Antibody variants against a surface of TsaE

An aspartate in a surface loop of the target, the tRNA threonylcarbamoyladenosine biosynthesis protein TsaE from Bacteroidota, meets both chains of the antibody Fv examined here. All structures are computed, and every change in binding is predicted rather than measured.

Target sequence: MNITVNNLQELDTAARQILSNFPNDRIFLLYGDMGAGKTTLVNSFCRVLEVPDSTSSPTFSIVNEYSSPHGPIYHFDFYRLKHEEEALDMGYEDYFYTDAYCFVEWPEKISNLLPEKSRRITLTVVSPSSRTILVK

Starting Fv: VH: QVQLVQSGAEVKKPGASVKVSCKGSGYNFTSYFLHWVRQAPGQRLEWIGEIYPFFEKAKYNQKFKGRVTLTVDISASTAYMELSSLRSEDTAVYYCARALEGYYGVFAIWGQGTLVTVSS VL: DVVMTQSPLSLPVTPGEPASISCRSSQSLRFSRRHYRLNWYLQKPGQSPQLLIYGASKRASGVPDRFSGSGSGTDFTLKISRVEAEDVGVYYCMQGLEIPYTFGQGTKVEIK

The two are predicted to dock like this:
Amino acid sequence: MNITVNNLQELDTAARQILSNFPNDRIFLLYGDMGAGKTTLVNSFCRVLEVPDSTSSPTFSIVNEYSSPHGPIYHFDFYRLKHEEEALDMGYEDYFYTDAYCFVEWPEKISNLLPEKSRRITLTVVSPSSRTILVK
Amino acid sequence: QVQLVQSGAEVKKPGASVKVSCKGSGYNFTSYFLHWVRQAPGQRLEWIGEIYPFFEKAKYNQKFKGRVTLTVDISASTAYMELSSLRSEDTAVYYCARALEGYYGVFAIWGQGTLVTVSS
Amino acid sequence: DVVMTQSPLSLPVTPGEPASISCRSSQSLRFSRRHYRLNWYLQKPGQSPQLLIYGASKRASGVPDRFSGSGSGTDFTLKISRVEAEDVGVYYCMQGLEIPYTFGQGTKVEIK
């Protein structure tokens, strides 16, 4: 699956397309350079899944939890992780095992701990306003 | 309270089709996988397929080779399973089952079952 | 398809005694390092199936604590610490990892 998006509305449409085409996948691994739009894509997934717009501001937490009609949604950002053992210490396994939606930024920081059943998404910058989204 | 209520028993001839309904109540119908499972007399349970009503996306057991169609009417909170080209070996009790909250392969709530009898 | 094999297929029991049912899968049911997509259902006579255990070891809501599940990989066990008359019926294991989801043959538990 390969999608080109040119604005936020197209990103929300792409997010719905991804989730609807993989309805049994719950763990989505987001690859891409700093500033590629990974966090923006997670916000689009949350909008599709009907997360209330009252979510908290960005934090220093490795994981953020959101309520939705589809159950809890977990957003991981491993950018600041120094060692993958820190993910073990925070109990990352408790989030991956419930079929809750998990959107994981910087999954390469825990490459040896990644679940076997996950969906890979790569964001690539095409221009200042355009991205390609590759889903494998 | 969460309930799944199925349509009544049916008697069909070989080659006909049957459409079984499953009405959900007491929960958000769109936010749970709904599964269809059958049990022929004296046989094990057999998974037919699943649908996620929010996305209206279905997946099927390939054993049925396109004879089964799963649909939903979201406004009526009702799922349907249609099985075509019926054979005598399709005689079974057909169940709908709702997934456990936050899961897709765990059948937490079951309908009462619908007996479908296929005989000449 | 993942083949699920139960043992025994018939299990006569005396009330108050323990019971144990084995389930083996043709491939690993591992979802993650410690979590397995193995479920147990009970079908009492004349009733729809009911969920007992999910994730190999987690009891469903309202299930008495005399029921416990264990196992990993391809080998799983359901135990009833003290069988009661209301526990009669057919027990099924099911794998919930890959479609088509598949059930074991069933183990019929009945009072001697």

Antibody residues carry HC (heavy chain) or LC (light chain), and unprefixed residues belong to the target. Numbering is sequential along each chain. The aspartate, D99, forms a salt bridge with LC R37 and lies against HC Y103 and HC Y104 of CDR-H3. CDR-H2 spans N24, H70 and the helix bearing L19 and S20, while CDR-L1 covers Y97. Each design is made from and compared with the incumbent, the best so far, initially the starting Fv.

With HC F54M/LC R33N/LC R37K, the modelled interaction gets much weaker. In the incumbent, HC F54 in CDR-H2 rests against R16, E50 and H70, and LC R33 in CDR-L1 grazes E93. Methionine lacks the flat ring, and lysine may pair with D99 less well than the forked guanidinium of LC R37. The variant cannot be placed reliably, so both explanations are inferences.

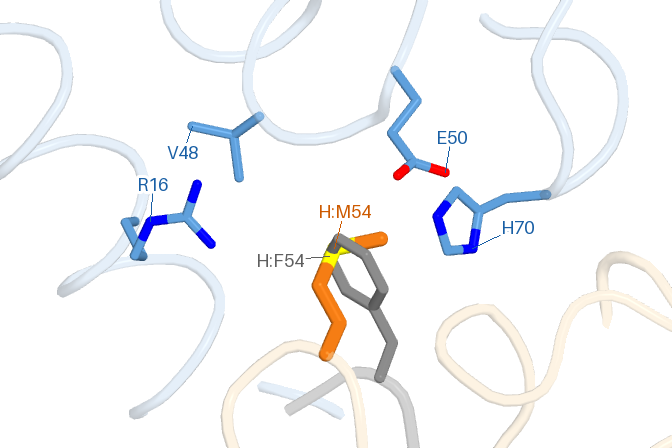
HC F54M is shown near R16, V48, E50 and H70, with the old side chain gray, the new one orange and target residues blue. Only one of the repeated predictions is pictured each time, with dashes for its possible hydrogen bonds; the discussion ignores those that don't recur across predictions.

HC Y52G/HC Y103R/HC Y104L also makes the modelled interaction much weaker, leaving no dependable pose. The replaced tyrosines have distinct roles: HC Y52 hydrogen-bonds to H70, HC Y103 covers T98 and D99, and HC Y104 lies against N24, R26 and D99 while hydrogen-bonding to K117. Their combined aromatic surface is probably hard to replace.

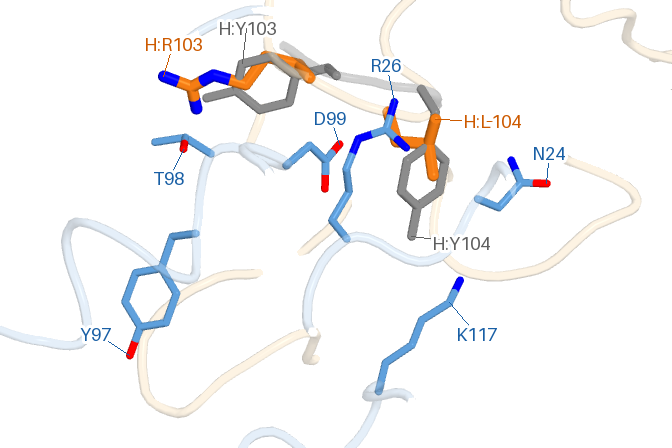
HC Y103R/HC Y104L is overlaid on the incumbent's pose near N24, R26, T98, D99 and K117.

For HC Y103L/LC R33N, the modelled interaction is much weaker, and the new contacts are uncertain. Branched leucine may fit T98 and D99 less well than a flat ring, although removing the LC R33 charge near E93 could also contribute.

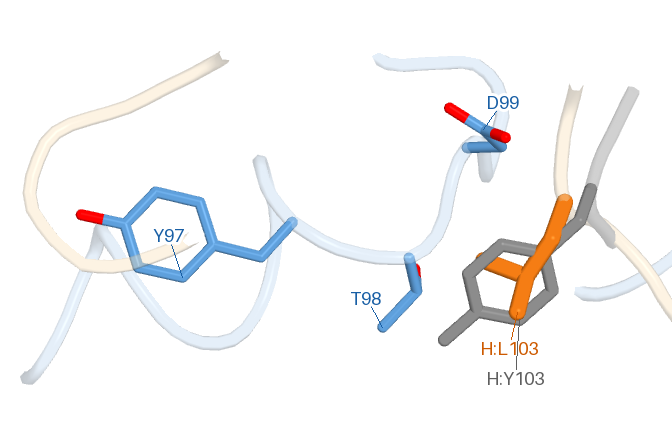
HC Y103L is superimposed on the incumbent's pose beside Y97, T98 and D99.

HC Y52S/HC K59T/LC F31R weakens the modelled interaction greatly, and no trustworthy placement emerges. Serine is probably too short to reach H70 as HC Y52 does. LC F31 lies against Y97 and K117, where arginine could bring like charges together. HC K59 only brushes N24 in this incumbent.

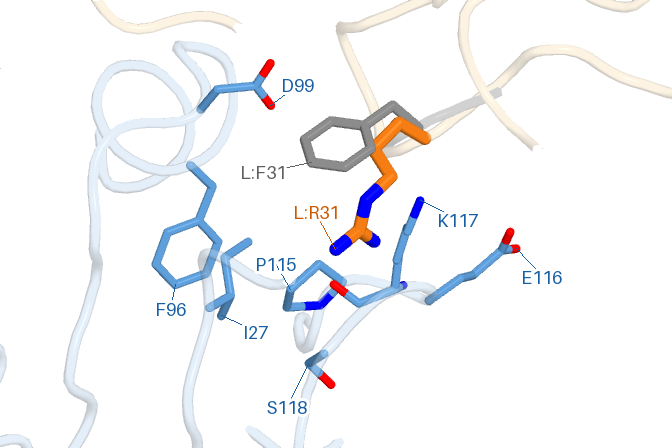
LC F31R is overlaid on the incumbent's pose near F96, D99, E116 and K117.

With HC G102Q/LC S32G, the modelled interaction gets much stronger, and this design becomes the incumbent. Where glycine in CDR-H3 scarcely meets the target, HC Q102 packs against P72 and T98 and hydrogen-bonds to T98. LC G32 gives up most of serine's contact with Y97, while HC K59 gains a hydrogen bond to N24. Filling the space beside P72 plausibly helps, but neither mutation is tested alone.

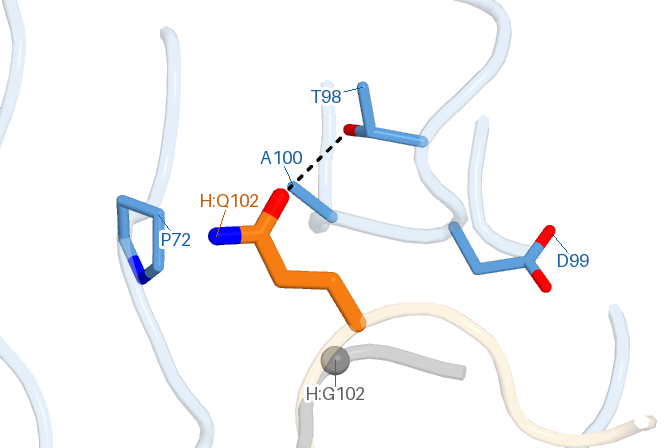
HC G102Q is shown with P72, T98, D99 and A100.

HC F33L/HC Y52F/HC Y103T gives a much weaker modelled interaction. Leucine in CDR-H1 keeps little of the packing of HC F33 against P23 and N24. Lacking a hydroxyl, HC F52 loses H70 and contacts P23 instead. HC T103 trades packing against T98 for a hydrogen bond to D99. Hydrogen bonds to N24, K117 and E93 disappear elsewhere, suggesting that the disturbance spreads across the interface.

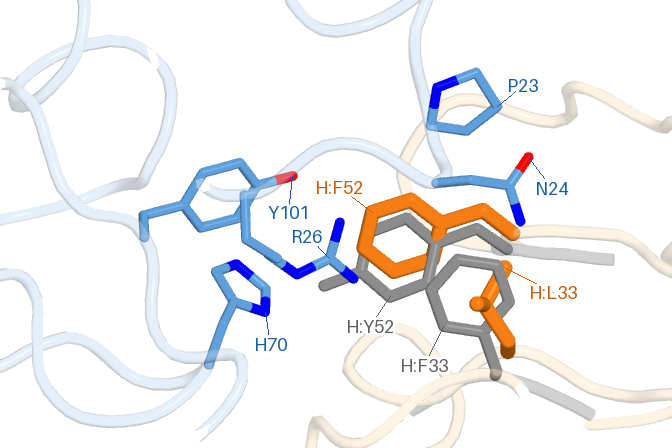
HC F33L/HC Y52F appears beside P23, N24, R26 and H70.

After HC Y104P/LC R33Q, the modelled interaction is far weaker and the pose unresolved. Proline has neither the aromatic ring and hydroxyl of HC Y104 nor a backbone NH, so it probably disrupts the network around N24, D99 and K117. Neutral glutamine also cannot keep the salt bridge that LC R33 makes with E93 in this incumbent.

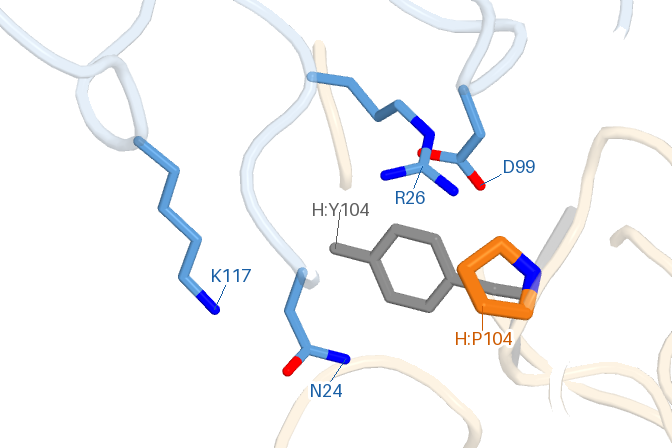
HC Y104P is drawn with N24, R26, D99 and K117.

HC F55I/HC Q102N/LC G32I leaves the modelled interaction much weaker, with no reliable structure to inspect. Isoleucine may not match the reach of HC F55 across R16, L19, S20 and V48. Asparagine may fall short of the hydrogen bond from HC Q102 to T98, and a branched residue replacing LC G32 could strain CDR-L1.

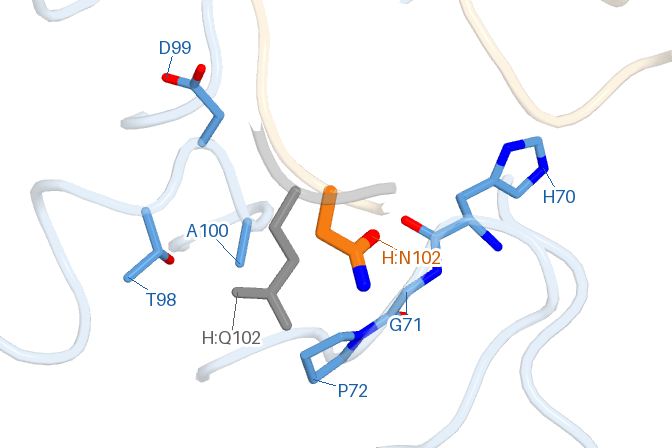
HC Q102N is overlaid on the incumbent's pose near P72, T98, D99 and A100.

Under HC E50Q/HC F55N, the modelled interaction weakens sharply, and the binding geometry is uncertain. HC E50 hydrogen-bonds to N24, and an amide may accept that bond less well than a carboxylate. Small, polar asparagine also seems a poor substitute for HC F55 against the nonpolar L19 and V48.

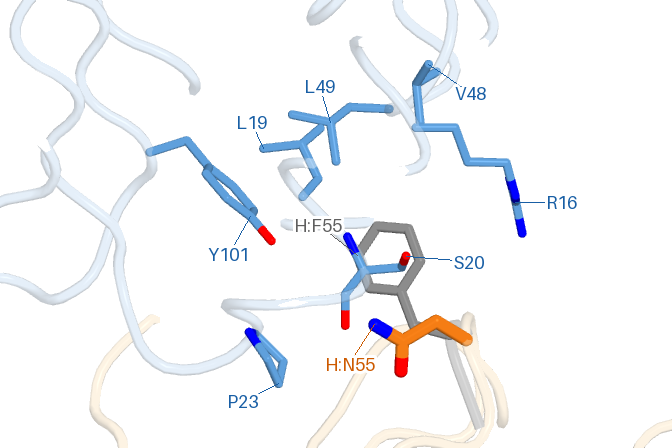
HC F55N is superimposed on the incumbent's pose near R16, L19, S20 and V48.

LC G32E/LC Y101F makes the modelled interaction much weaker. LC E32 gains contact with F96, while LC F101 in CDR-L3 loses the tyrosine's marginal contact with N24. The cost may be indirect, since HC Y104 loses its packing against R26 and its hydrogen bonds to K117 and the N24 backbone. An added negative charge near E93 could also be unfavorable.

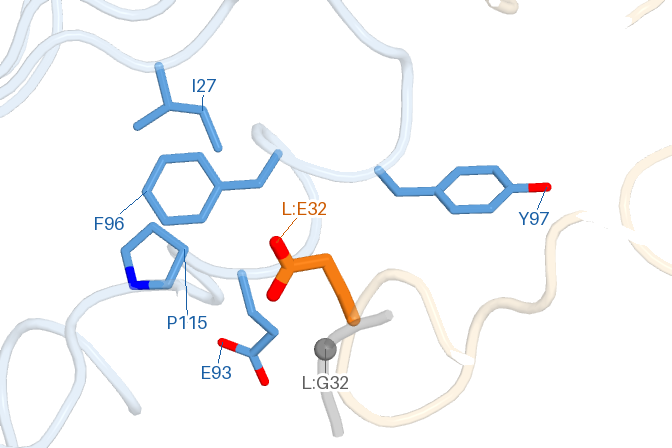
LC G32E is shown among E93, F96, Y97 and P115.

With HC F54N/HC F55W, the modelled interaction becomes far weaker, and the Fv cannot be positioned with confidence. Asparagine removes the ring that lies against E50 and H70. Tryptophan remains aromatic but may be too large for the place HC F55 occupies beside L19 and S20. Either mutation could account for the loss.

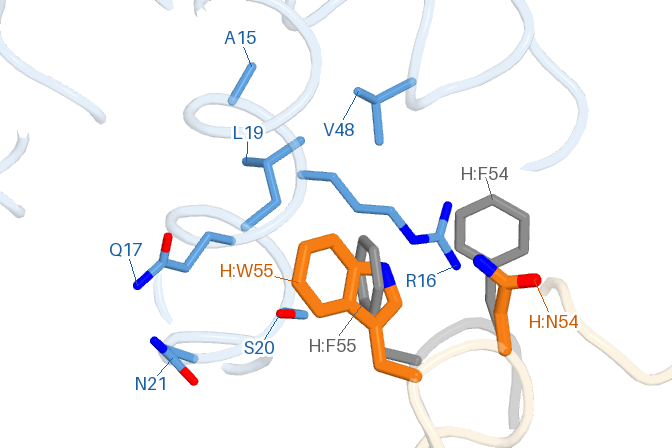
HC F54N/HC F55W is overlaid on the incumbent's pose beside R16, L19, S20 and V48.

HC E101Q/LC F31Y makes the modelled interaction stronger and is carried forward. HC Q101 in CDR-H3 keeps glutamate's hydrogen bond to the G71 backbone, adds one to the P69 backbone and extends its packing to H70. An amide can donate as well as accept hydrogen bonds, which may suit this stretch of backbone. LC Y31 retains the contacts with Y97 and K117, and its share of the gain is unknown.

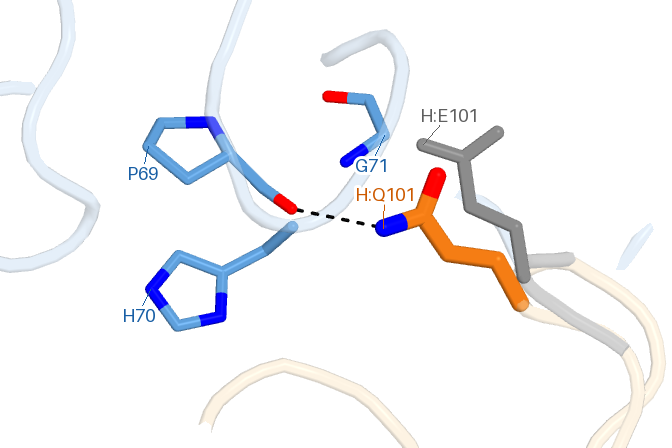
HC E101Q appears alongside P69, H70 and G71.

LC R33H/LC H35F leaves the modelled interaction essentially unchanged, so the incumbent stays. LC H33 loses the salt bridge to E93 but preserves the packing and backbone hydrogen bond there. LC F35 keeps contact with Y97 and adds E93. Either the salt bridge contributes little or the added packing offsets its loss.

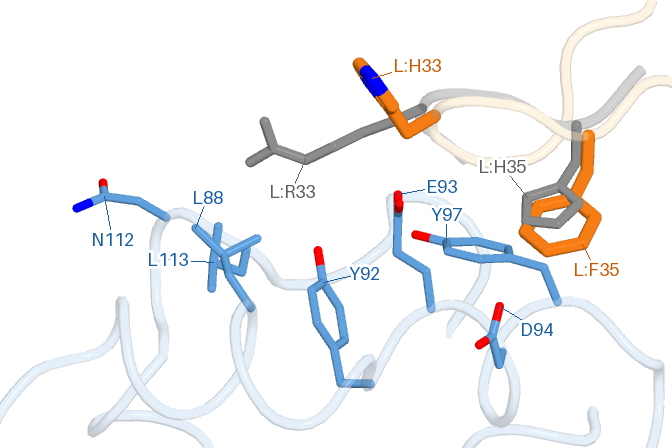
LC R33H/LC H35F is drawn with Y92, E93, D94 and Y97.

With HC N28T/HC S31G/HC Q102T, the modelled interaction gets stronger, giving a new incumbent. HC T102 keeps the P72 contact and the backbone-to-backbone hydrogen bond with D99, and adds packing against A100, which may suit its compact, branched shape. In CDR-H1, HC T28 remains peripheral to P69, while HC G31 gives up serine's bond to the P69 backbone and most of its H70 contact. Hydrogen bonds from HC Q101 to G71 and LC R33 to E93 also lapse, so contacts alone do not explain the gain.

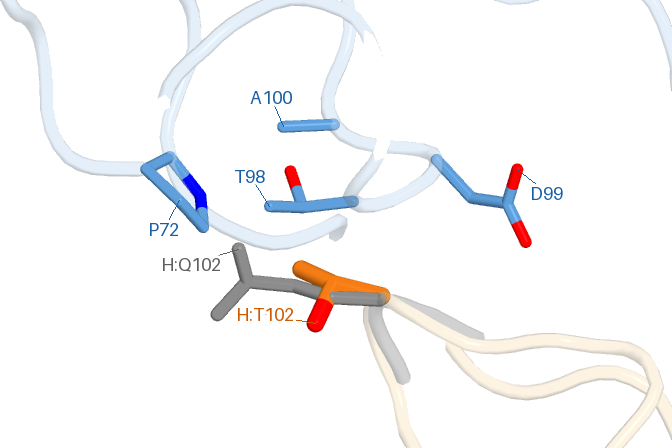
HC Q102T is shown beside P72, T98, D99 and A100.

HC G31S/HC F33L/HC Y103R yields a much weaker modelled interaction. HC S31 regains its bond to P69, and HC R103 adds a bond to the T98 backbone and contact with D99. However, HC L33 again only skims P23 and N24, HC K59 releases N24, and HC Q101 loses its bond to P69. Both designs containing HC F33L fare poorly, which implicates the ring without isolating it.

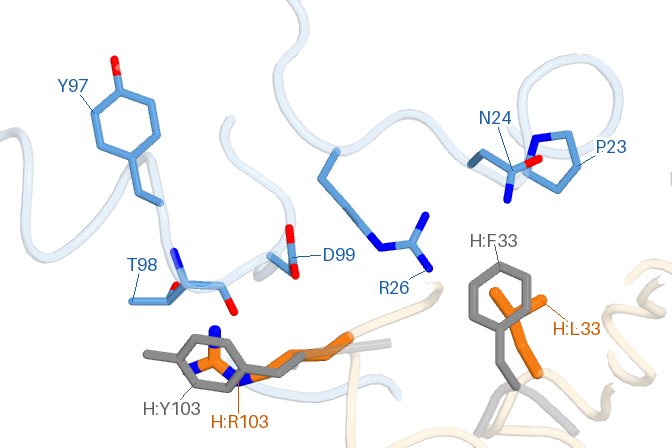
HC F33L/HC Y103R appears with P23, N24, T98 and D99.

For HC Y52H/HC T102G, the modelled interaction is far weaker. Like phenylalanine before it, HC H52 leaves H70 for P23, suggesting that tyrosine's reach and hydroxyl matter. HC G102 loses the packing against P72 and A100 and the backbone bond to D99. HC Q101 also disengages from P69 and H70, and HC F33 from P23.

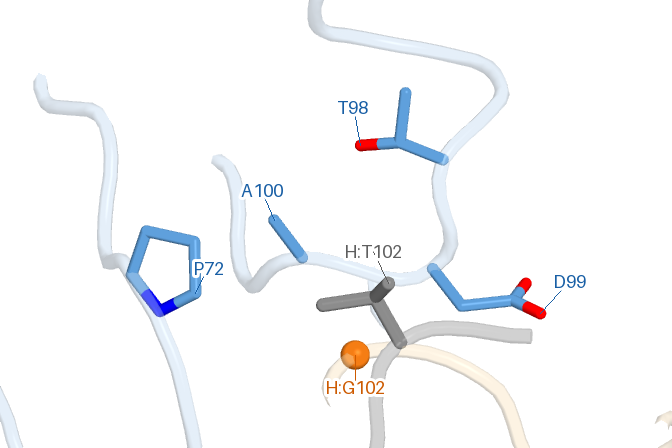
HC T102G is drawn near P72, T98, D99 and A100.

HC F33S/LC G32Y makes the modelled interaction much weaker. Where glycine scarcely reaches Y97, LC Y32 packs against Y92, E93, F96, Y97 and P115 and hydrogen-bonds to Y92 and the L113 backbone. HC S33, however, makes no lasting contact, and the bonds from HC K59 to N24 and HC Y104 to K117 vanish. The new light-chain contacts apparently cannot compensate, and may themselves shift the Fv.

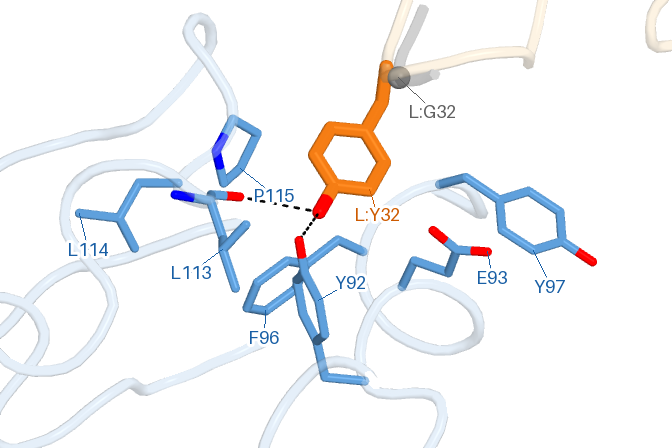
LC G32Y is shown among Y92, E93, F96, Y97, L113 and P115.

The best design overall carries HC N28T/HC S31G/HC E101Q/HC G102T/LC F31Y/LC S32G relative to the start. Its modelled interaction is much stronger than that of the starting Fv, and its interface is predicted with confidence.

Final Fv: VH: QVQLVQSGAEVKKPGASVKVSCKGSGYTFTGYFLHWVRQAPGQRLEWIGEIYPFFEKAKYNQKFKGRVTLTVDISASTAYMELSSLRSEDTAVYYCARALQTYYGVFAIWGQGTLVTVSS VL: DVVMTQSPLSLPVTPGEPASISCRSSQSLRYGRRHYRLNWYLQKPGQSPQLLIYGASKRASGVPDRFSGSGSGTDFTLKISRVEAEDVGVYYCMQGLEIPYTFGQGTKVEIK

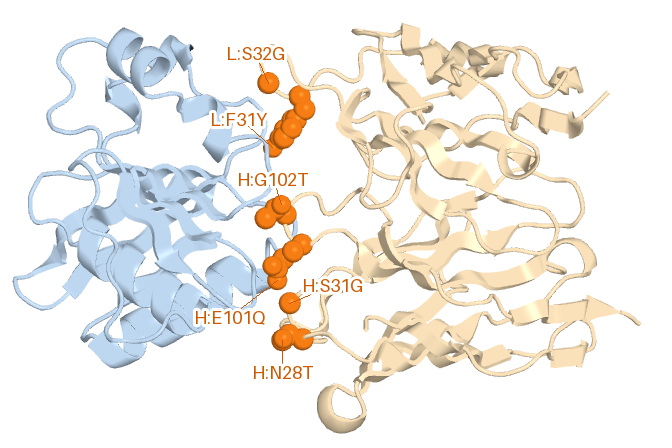
The whole final complex is shown with the target pale blue, the binder pale orange and side chains that differ from the start as orange spheres.

The predictions favor an aromatic heavy-chain surface: HC F33 against P23 and N24, HC Y52 bonded to H70, HC F54 against E50 and H70, HC F55 on the helix at R16, L19 and S20, HC Y103 against T98, and HC Y104 linking N24, R26, D99 and K117. Around these rings, the best model has HC E50 and HC K59 bonded to N24, LC R37 paired with D99, LC R33 paired with E93, and LC Y31 and LC H35 covering Y97. In CDR-H3, the favored designs place a neutral amide at HC 101 beside the P69 backbone, and threonine or glutamine at HC 102 against P72.

Because every design combines mutations, these preferences remain inferences. With that limit, the predictions argue against shrinking or reshaping the heavy-chain rings, removing the hydroxyl of HC Y52, returning HC 102 to glycine, or replacing LC G32 with a bulky or acidic residue. They disfavor new contacts that come at the expense of the hydrogen bonds to N24, H70 and K117.